The starting design is a 70-residue minibinder set against a pyridoxamine 5'-phosphate oxidase N-terminal domain-containing protein from Chloroflexota. All structures and binding outcomes here are computer predictions, not measurements.

Target sequence: MARMRPDAWRDFMEQPHMGVLASLRQDGRPYTIPLWFLWDGDIADDAHPSRNPPSGHLWLTGTLGRVWCKQLMNDPRMSFCIEASGPPAQHVEIDGTAEAFTLPDFDIWPVSRKLAEKYVGLGEPANDDAVDAFFANMQTEPRMLFKVTPEVWRAIDLSVYRGKRSDREHQAAQQDAPEAQAVR

Starting design: SRRSVERLLTAFLDQFDFDDDDDDDEDEGERLAEAIPSLPPSMREILISLLKAYGLYDDFQEFLASVGRR

The binder's first helix lies along target residues I33 to W36. The acidic loop after it reaches target R66 and V67, while helix 3 covers target V120, A130 and F134. Each round makes substitutions in the best design so far, called the parent sequence, and is judged against it.

If D17G+Y54H were made, would binding suffer? No, it is predicted to hold steady, and the parent sequence stays. In the loop, G17 keeps the backbone hydrogen bond to target E141, shedding both a like charge near that residue and packing on target P142. In helix 3, H54 only grazes target P16 and M18, where tyrosine made a hydrogen bond and packed, respectively. Reduced repulsion may offset these losses.

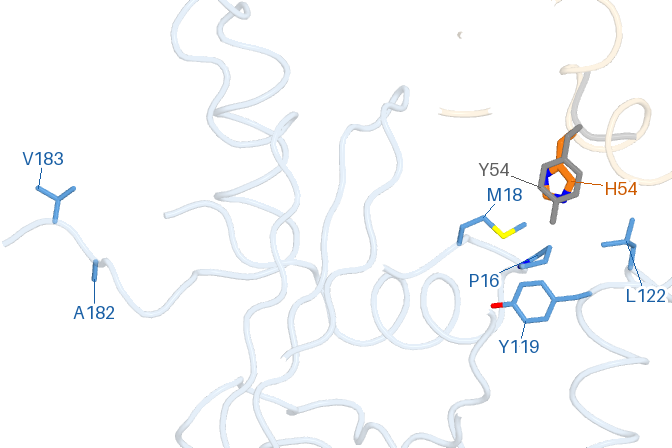
Y54H is shown near target P16 and M18, with the old side chain gray, the new one orange and target residues blue. Each close-up shows one of several predicted models, with close polar atoms joined by dashes; the description keeps to bonds found in a majority of the models.

Say the binder carries D14E+F16L: gain, loss or no real change? No real change is predicted, so neither is kept. On helix 1, the longer E14 preserves the salt bridge to target R66 and the hydrogen bond to target W68. In the loop, L16 leaves target N137 but still meets F134. Both substitutions conserve side-chain character, which may explain the tolerance.

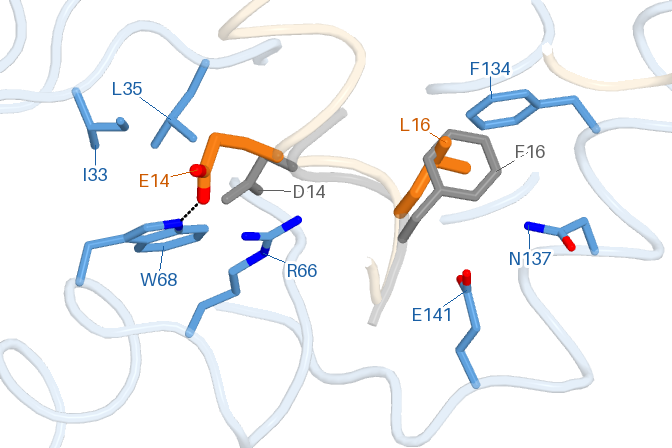
D14E+F16L is shown with target R66, W68, F134 and N137.

How does binding shift, if at all, with F12L+I46Y? The prediction shifts sharply downward, and the pair is dropped. In the parent sequence, F12 on helix 1 rests against target W36 and F134, and I46 on helix 3 against target V120, A130 and F134. Shrinking one side chain and enlarging the other may spoil this shared hydrophobic patch, but the variant cannot be placed reliably.

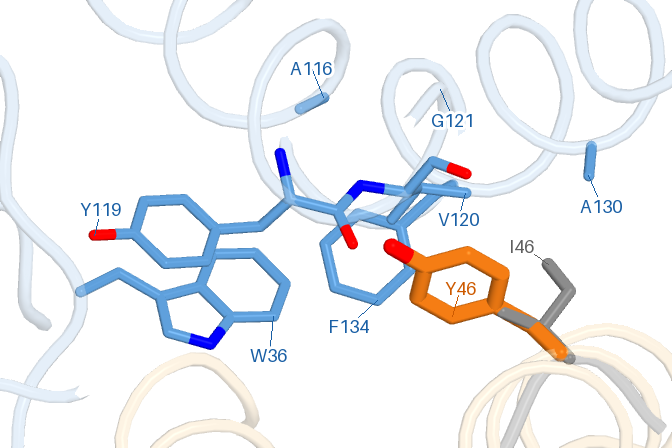
I46Y is shown near target V120, A130 and F134, with the variant laid onto the parent's pose.

How does D14S+Q15G+Y54R affect the favourability of binding? Computed favourability goes far down, so the parent sequence stands. The replaced side chains supplied hydrogen bonds: D14 to target W68, Q15 to target R143 and Y54 to the backbone of target P16. Glycine may also loosen helix 1. No dependable structure emerges, and the blame cannot be divided.

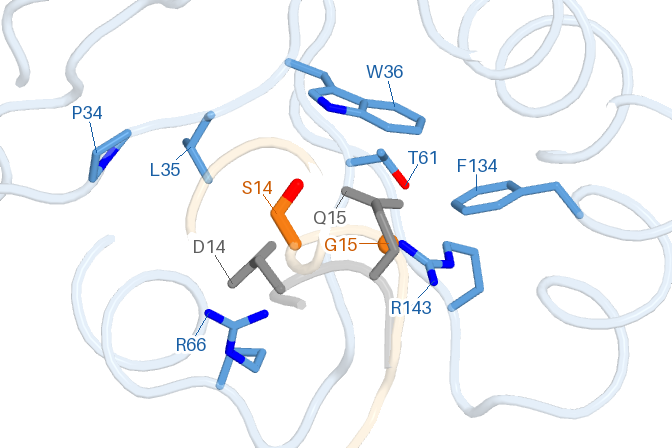
D14S+Q15G is shown with target L35, W36, R66 and R143.

True or false: D14V+D22A changes binding very little? True, as modelled, and it is not carried forward. V14 trades its bonds to target R66 and W68 for nonpolar contact with target I33, while loop position 22 has no lasting partner either way. Binder D17 leaves target E141 and forms a salt bridge with R66, perhaps compensating.

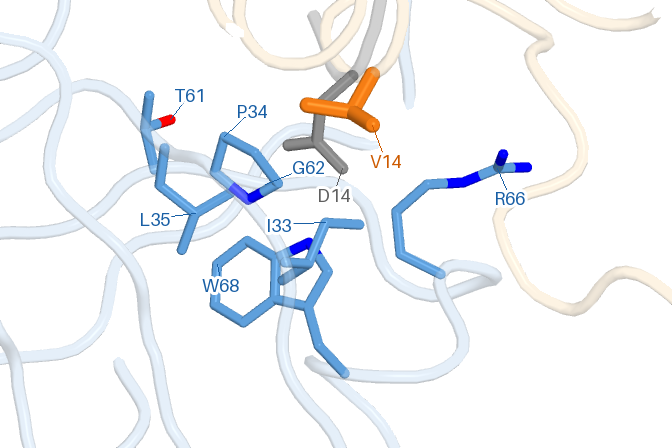
D14V is shown with target I33, L35, R66 and W68.

Does S49M+L50I reduce affinity? No, it raises predicted affinity, and this variant becomes the parent sequence. On helix 3, S49 had no stable contact, whereas M49 reaches target V120, N127 and A130. Position 50 moves from target L122 to V120. A long, flexible methionine beside a branched isoleucine plausibly extends the hydrophobic interface, though neither is tested alone.

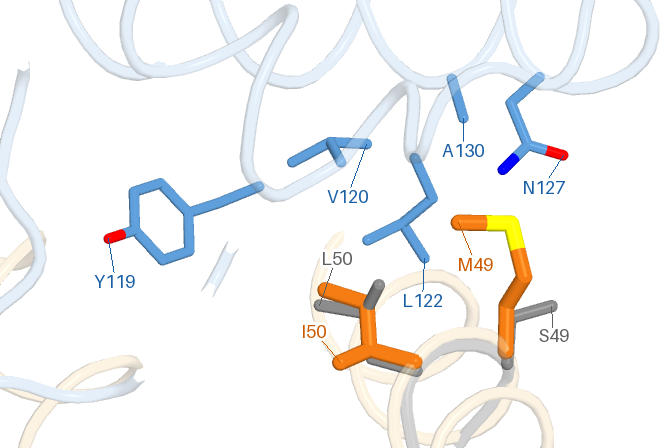
S49M+L50I is shown with target V120, L122, N127 and A130.

If L8H+F16A were made, would binding suffer? Yes, predicted binding weakens, and the pair is set aside. On helix 1, H8 sits against target M18, which leucine only brushed. A16 loses the ring's contacts with target F134 and N137, and binder Q15 and D17 lose hydrogen bonds. The cost could come from this loosening, from a more polar residue at position 8, or from both.

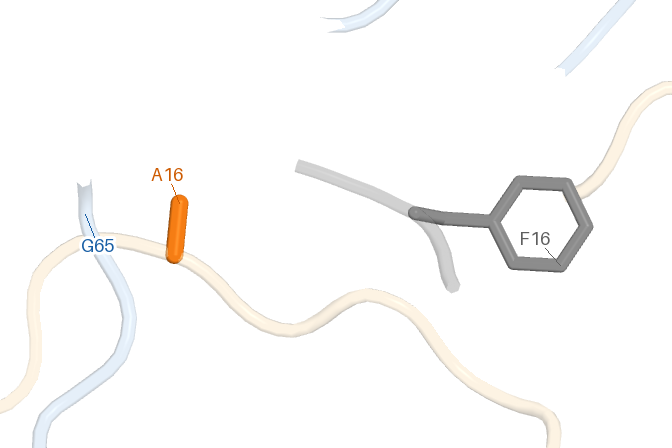
F16A is shown near target G65, with the old binder laid onto the new pose.

Say F16M+S38A+Y54R goes in: gain, loss or no real change? A large loss is predicted, and none is kept. M16 still meets target F134, and position 38 on helix 2 stays off the interface. R54 retains the hydrogen bond to target P16 but loses the packing against target M18, and helix 1 contacts shift. A charged side chain may suit that methionine poorly.

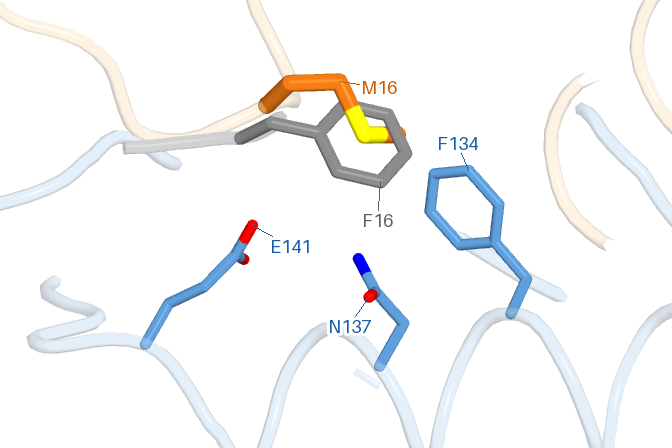
F16M is shown with target F134, N137 and E141.

Which way, if any, does A11D+Q15G move binding? Steeply downward in the prediction, leaving the parent sequence in place. A11 on helix 1 fits against target P34 and L35, where a larger, charged aspartate is probably unwelcome. Glycine removes the side chain that touched target W36, F134 and R143. These remain inferences, since the variant's placement is uncertain.

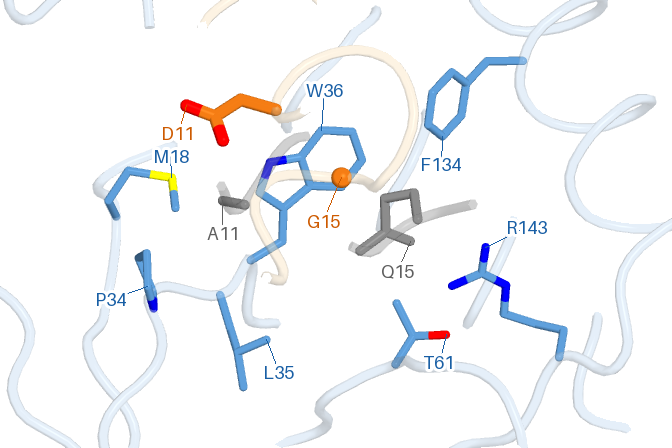
A11D+Q15G is shown with target P34, L35, W36 and R143.

What does L8V+F16L+D17Y do to the favourability of binding? It falls greatly in the model, and the variant is discarded. V8 loses a light touch on target M18, L16 keeps target F134, and Y17 lies against target T63 without aspartate's hydrogen bond to it. Binder R7, T10 and D14 also lose contacts while others form, suggesting that helix 1 sits differently.

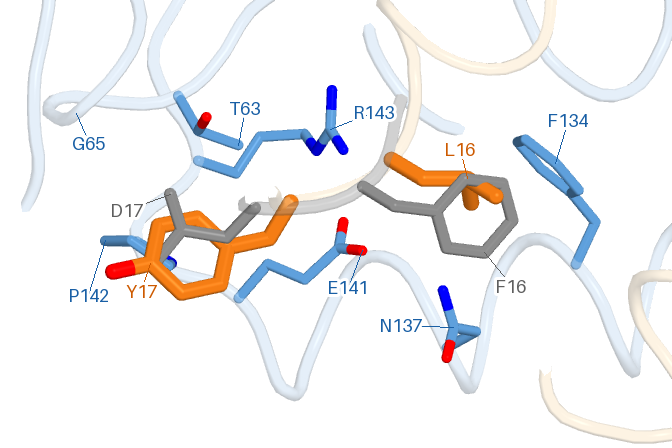
F16L+D17Y is shown with target T63, F134, E141 and P142.

True or false: L13H+D14G+F16I makes little difference? False; predicted binding deteriorates badly, and the parent sequence is retained. L13 had no regular target partner, D14 held target R66 and W68, and F16 touched target F134 and N137. The new contacts cannot be trusted. Since position 14 has accepted glutamate and valine, destabilization of helix 1 by glycine or histidine is one possible cause.

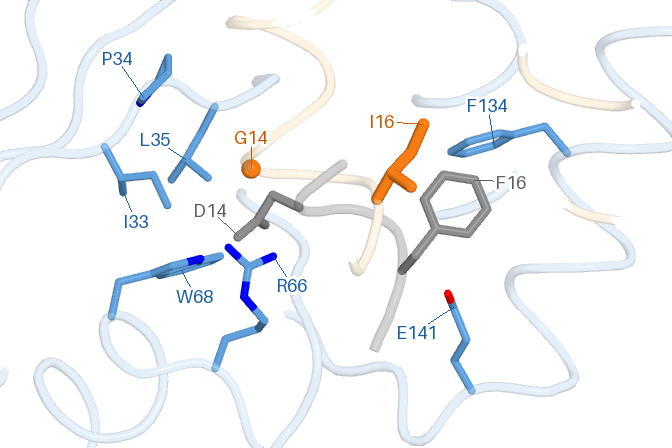
D14G+F16I is shown with target L35, R66, W68 and F134.

Does S4E+R7T+S42E lower affinity? No, computed affinity rises, and all three enter the parent sequence. On helix 1, E4 makes no persistent contact, while T7 keeps arginine's contact with target P34 and adds M18. On helix 3, E42 reaches target A133, which serine did not. The added packing may help, but no single substitution can be credited.

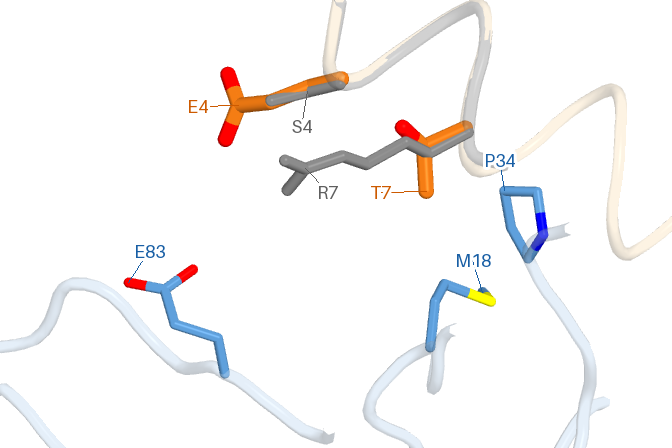
S4E+R7T is shown with target M18, P34 and E83.

If T10V+L64A were made, would binding suffer? Yes, severely by prediction, so both are dropped. On helix 1, V10 keeps target P34 but loses I33, and binder Q15 loses a hydrogen bond to target R143. Position 64 on helix 4 is outside the interface. These changes hardly explain so large a fall; L64 might support the binder's own fold.

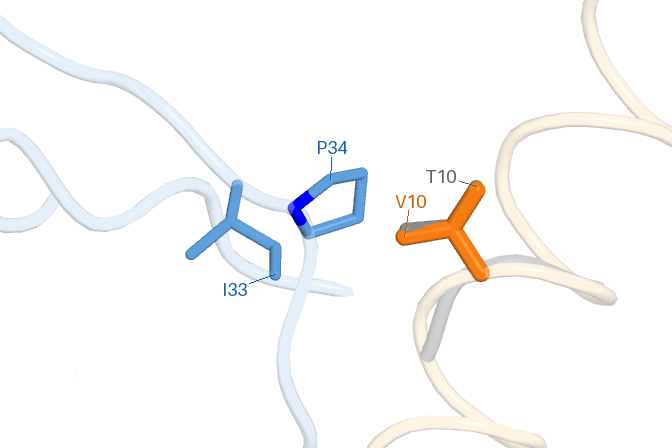
T10V is shown with target I33 and P34.

Say the binder takes F16A+D17G: gain, loss or no real change? No real change is expected, and the parent sequence continues. A16 still touches target F134 and adds a backbone hydrogen bond to target N137. G17 gives up target T63 and P142 but keeps its backbone bond to E141. Main-chain contacts may be enough here.

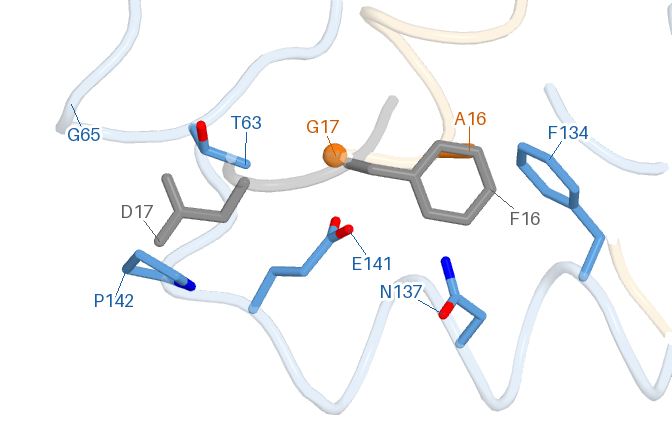
F16A+D17G is shown with target T63, F134, N137 and E141.

How does binding shift, if at all, with I48E+S66E? It shows no real shift in the prediction, and the pair is not adopted. Binder positions 48 on helix 3 and 66 on helix 4 have no consistent target contact before or after, which probably explains why the added charges matter little.

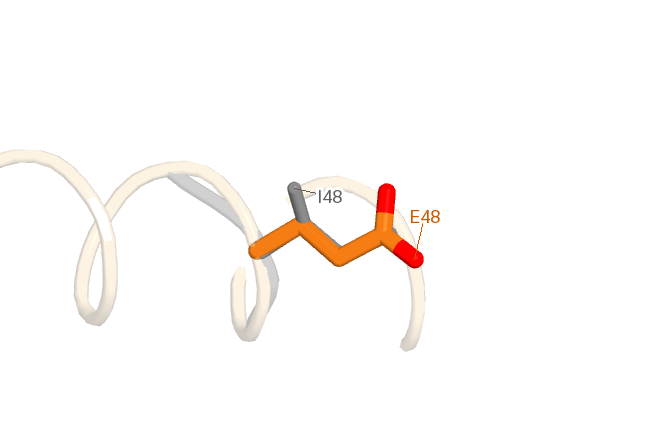
I48E is shown with no target residue near enough to draw.

How does F16A+D20L+G29A affect the favourability of binding? Modelled favourability goes down, so none is retained. In the loop, D20 formed a salt bridge with target R66 and a hydrogen bond to the backbone of target V67. Leucine's side chain can make neither, and only skims R66. A16 stays against target F134, and position 29 on helix 2 remains unengaged.

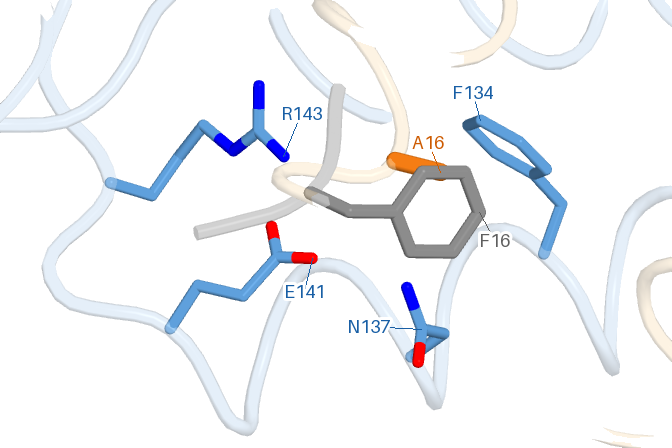
F16A is shown with target F134, N137, E141 and R143.

True or false: F16A+D22K+I36V changes binding very little? True, by prediction, and the parent sequence stays. A16 again meets target F134 and N137. Position 22 exchanges contact with target V67 for a hydrogen bond to the backbone of target T32, possibly an even trade. Binder position 36 on helix 2 stays clear of the interface.

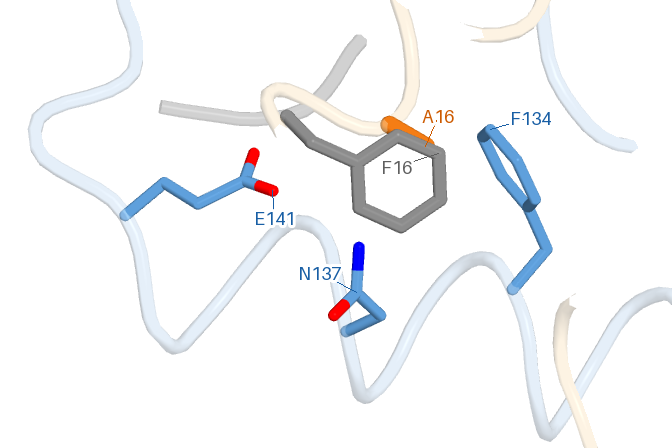
F16A is shown with target F134, N137 and E141.

Does F16A+D20L reduce affinity? Yes, it reduces predicted affinity, and is not kept. A16 now only brushes target F134 and nearby residues, and L20 again forfeits the bonds to target R66 and V67. This parent sequence tolerates F16A in both rounds that keep D20, so losing that aspartate is the likelier cause.

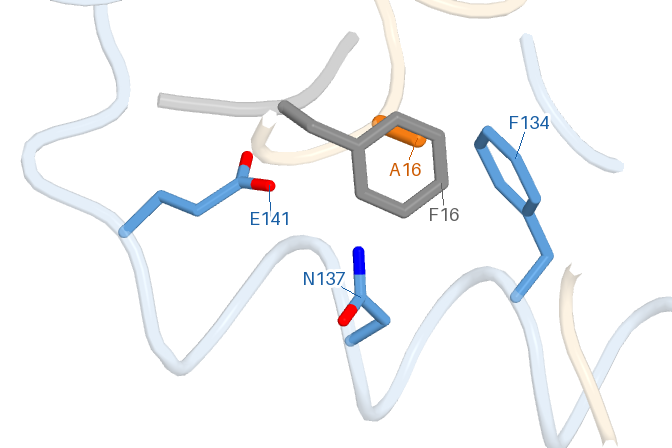
F16A is shown beside target F134, N137 and E141.

The best design overall carries S4E+R7T+S42E+S49M+L50I and is predicted to bind better than the start.

Final design: SRREVETLLTAFLDQFDFDDDDDDDEDEGERLAEAIPSLPPEMREILIMILKAYGLYDDFQEFLASVGRR

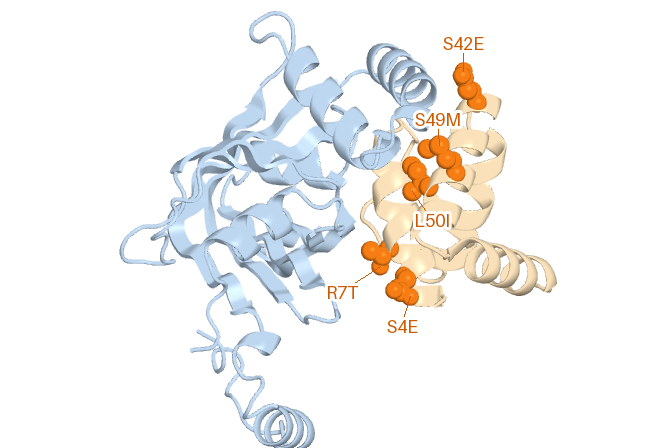
The final complex is shown with the target pale blue, the binder pale orange and side chains that differ from the start as orange spheres.

The predictions favor a first helix with compact side chains at 7, 10 and 11 against target M18 and I33 to L35, followed by aromatic F12 and hydrogen-bonding Q15 against target W36 and F134. They favor acidic side chains near target R66, especially binder D20, while positions 14, 16 and 17 accept some variety, depending on the accompanying substitutions. On helix 3, they favor hydrophobic M43, I46, M49 and I50 across the target surface around V120, A130 and F134, with E42 beside target A133 and a ring at 54 near target M18.

Substitutions to avoid, each seen only in combination, are glycine at 14 or 15, aspartate at 11, arginine at 54 and leucine at 20, along with the pairs F12L+I46Y and T10V+L64A.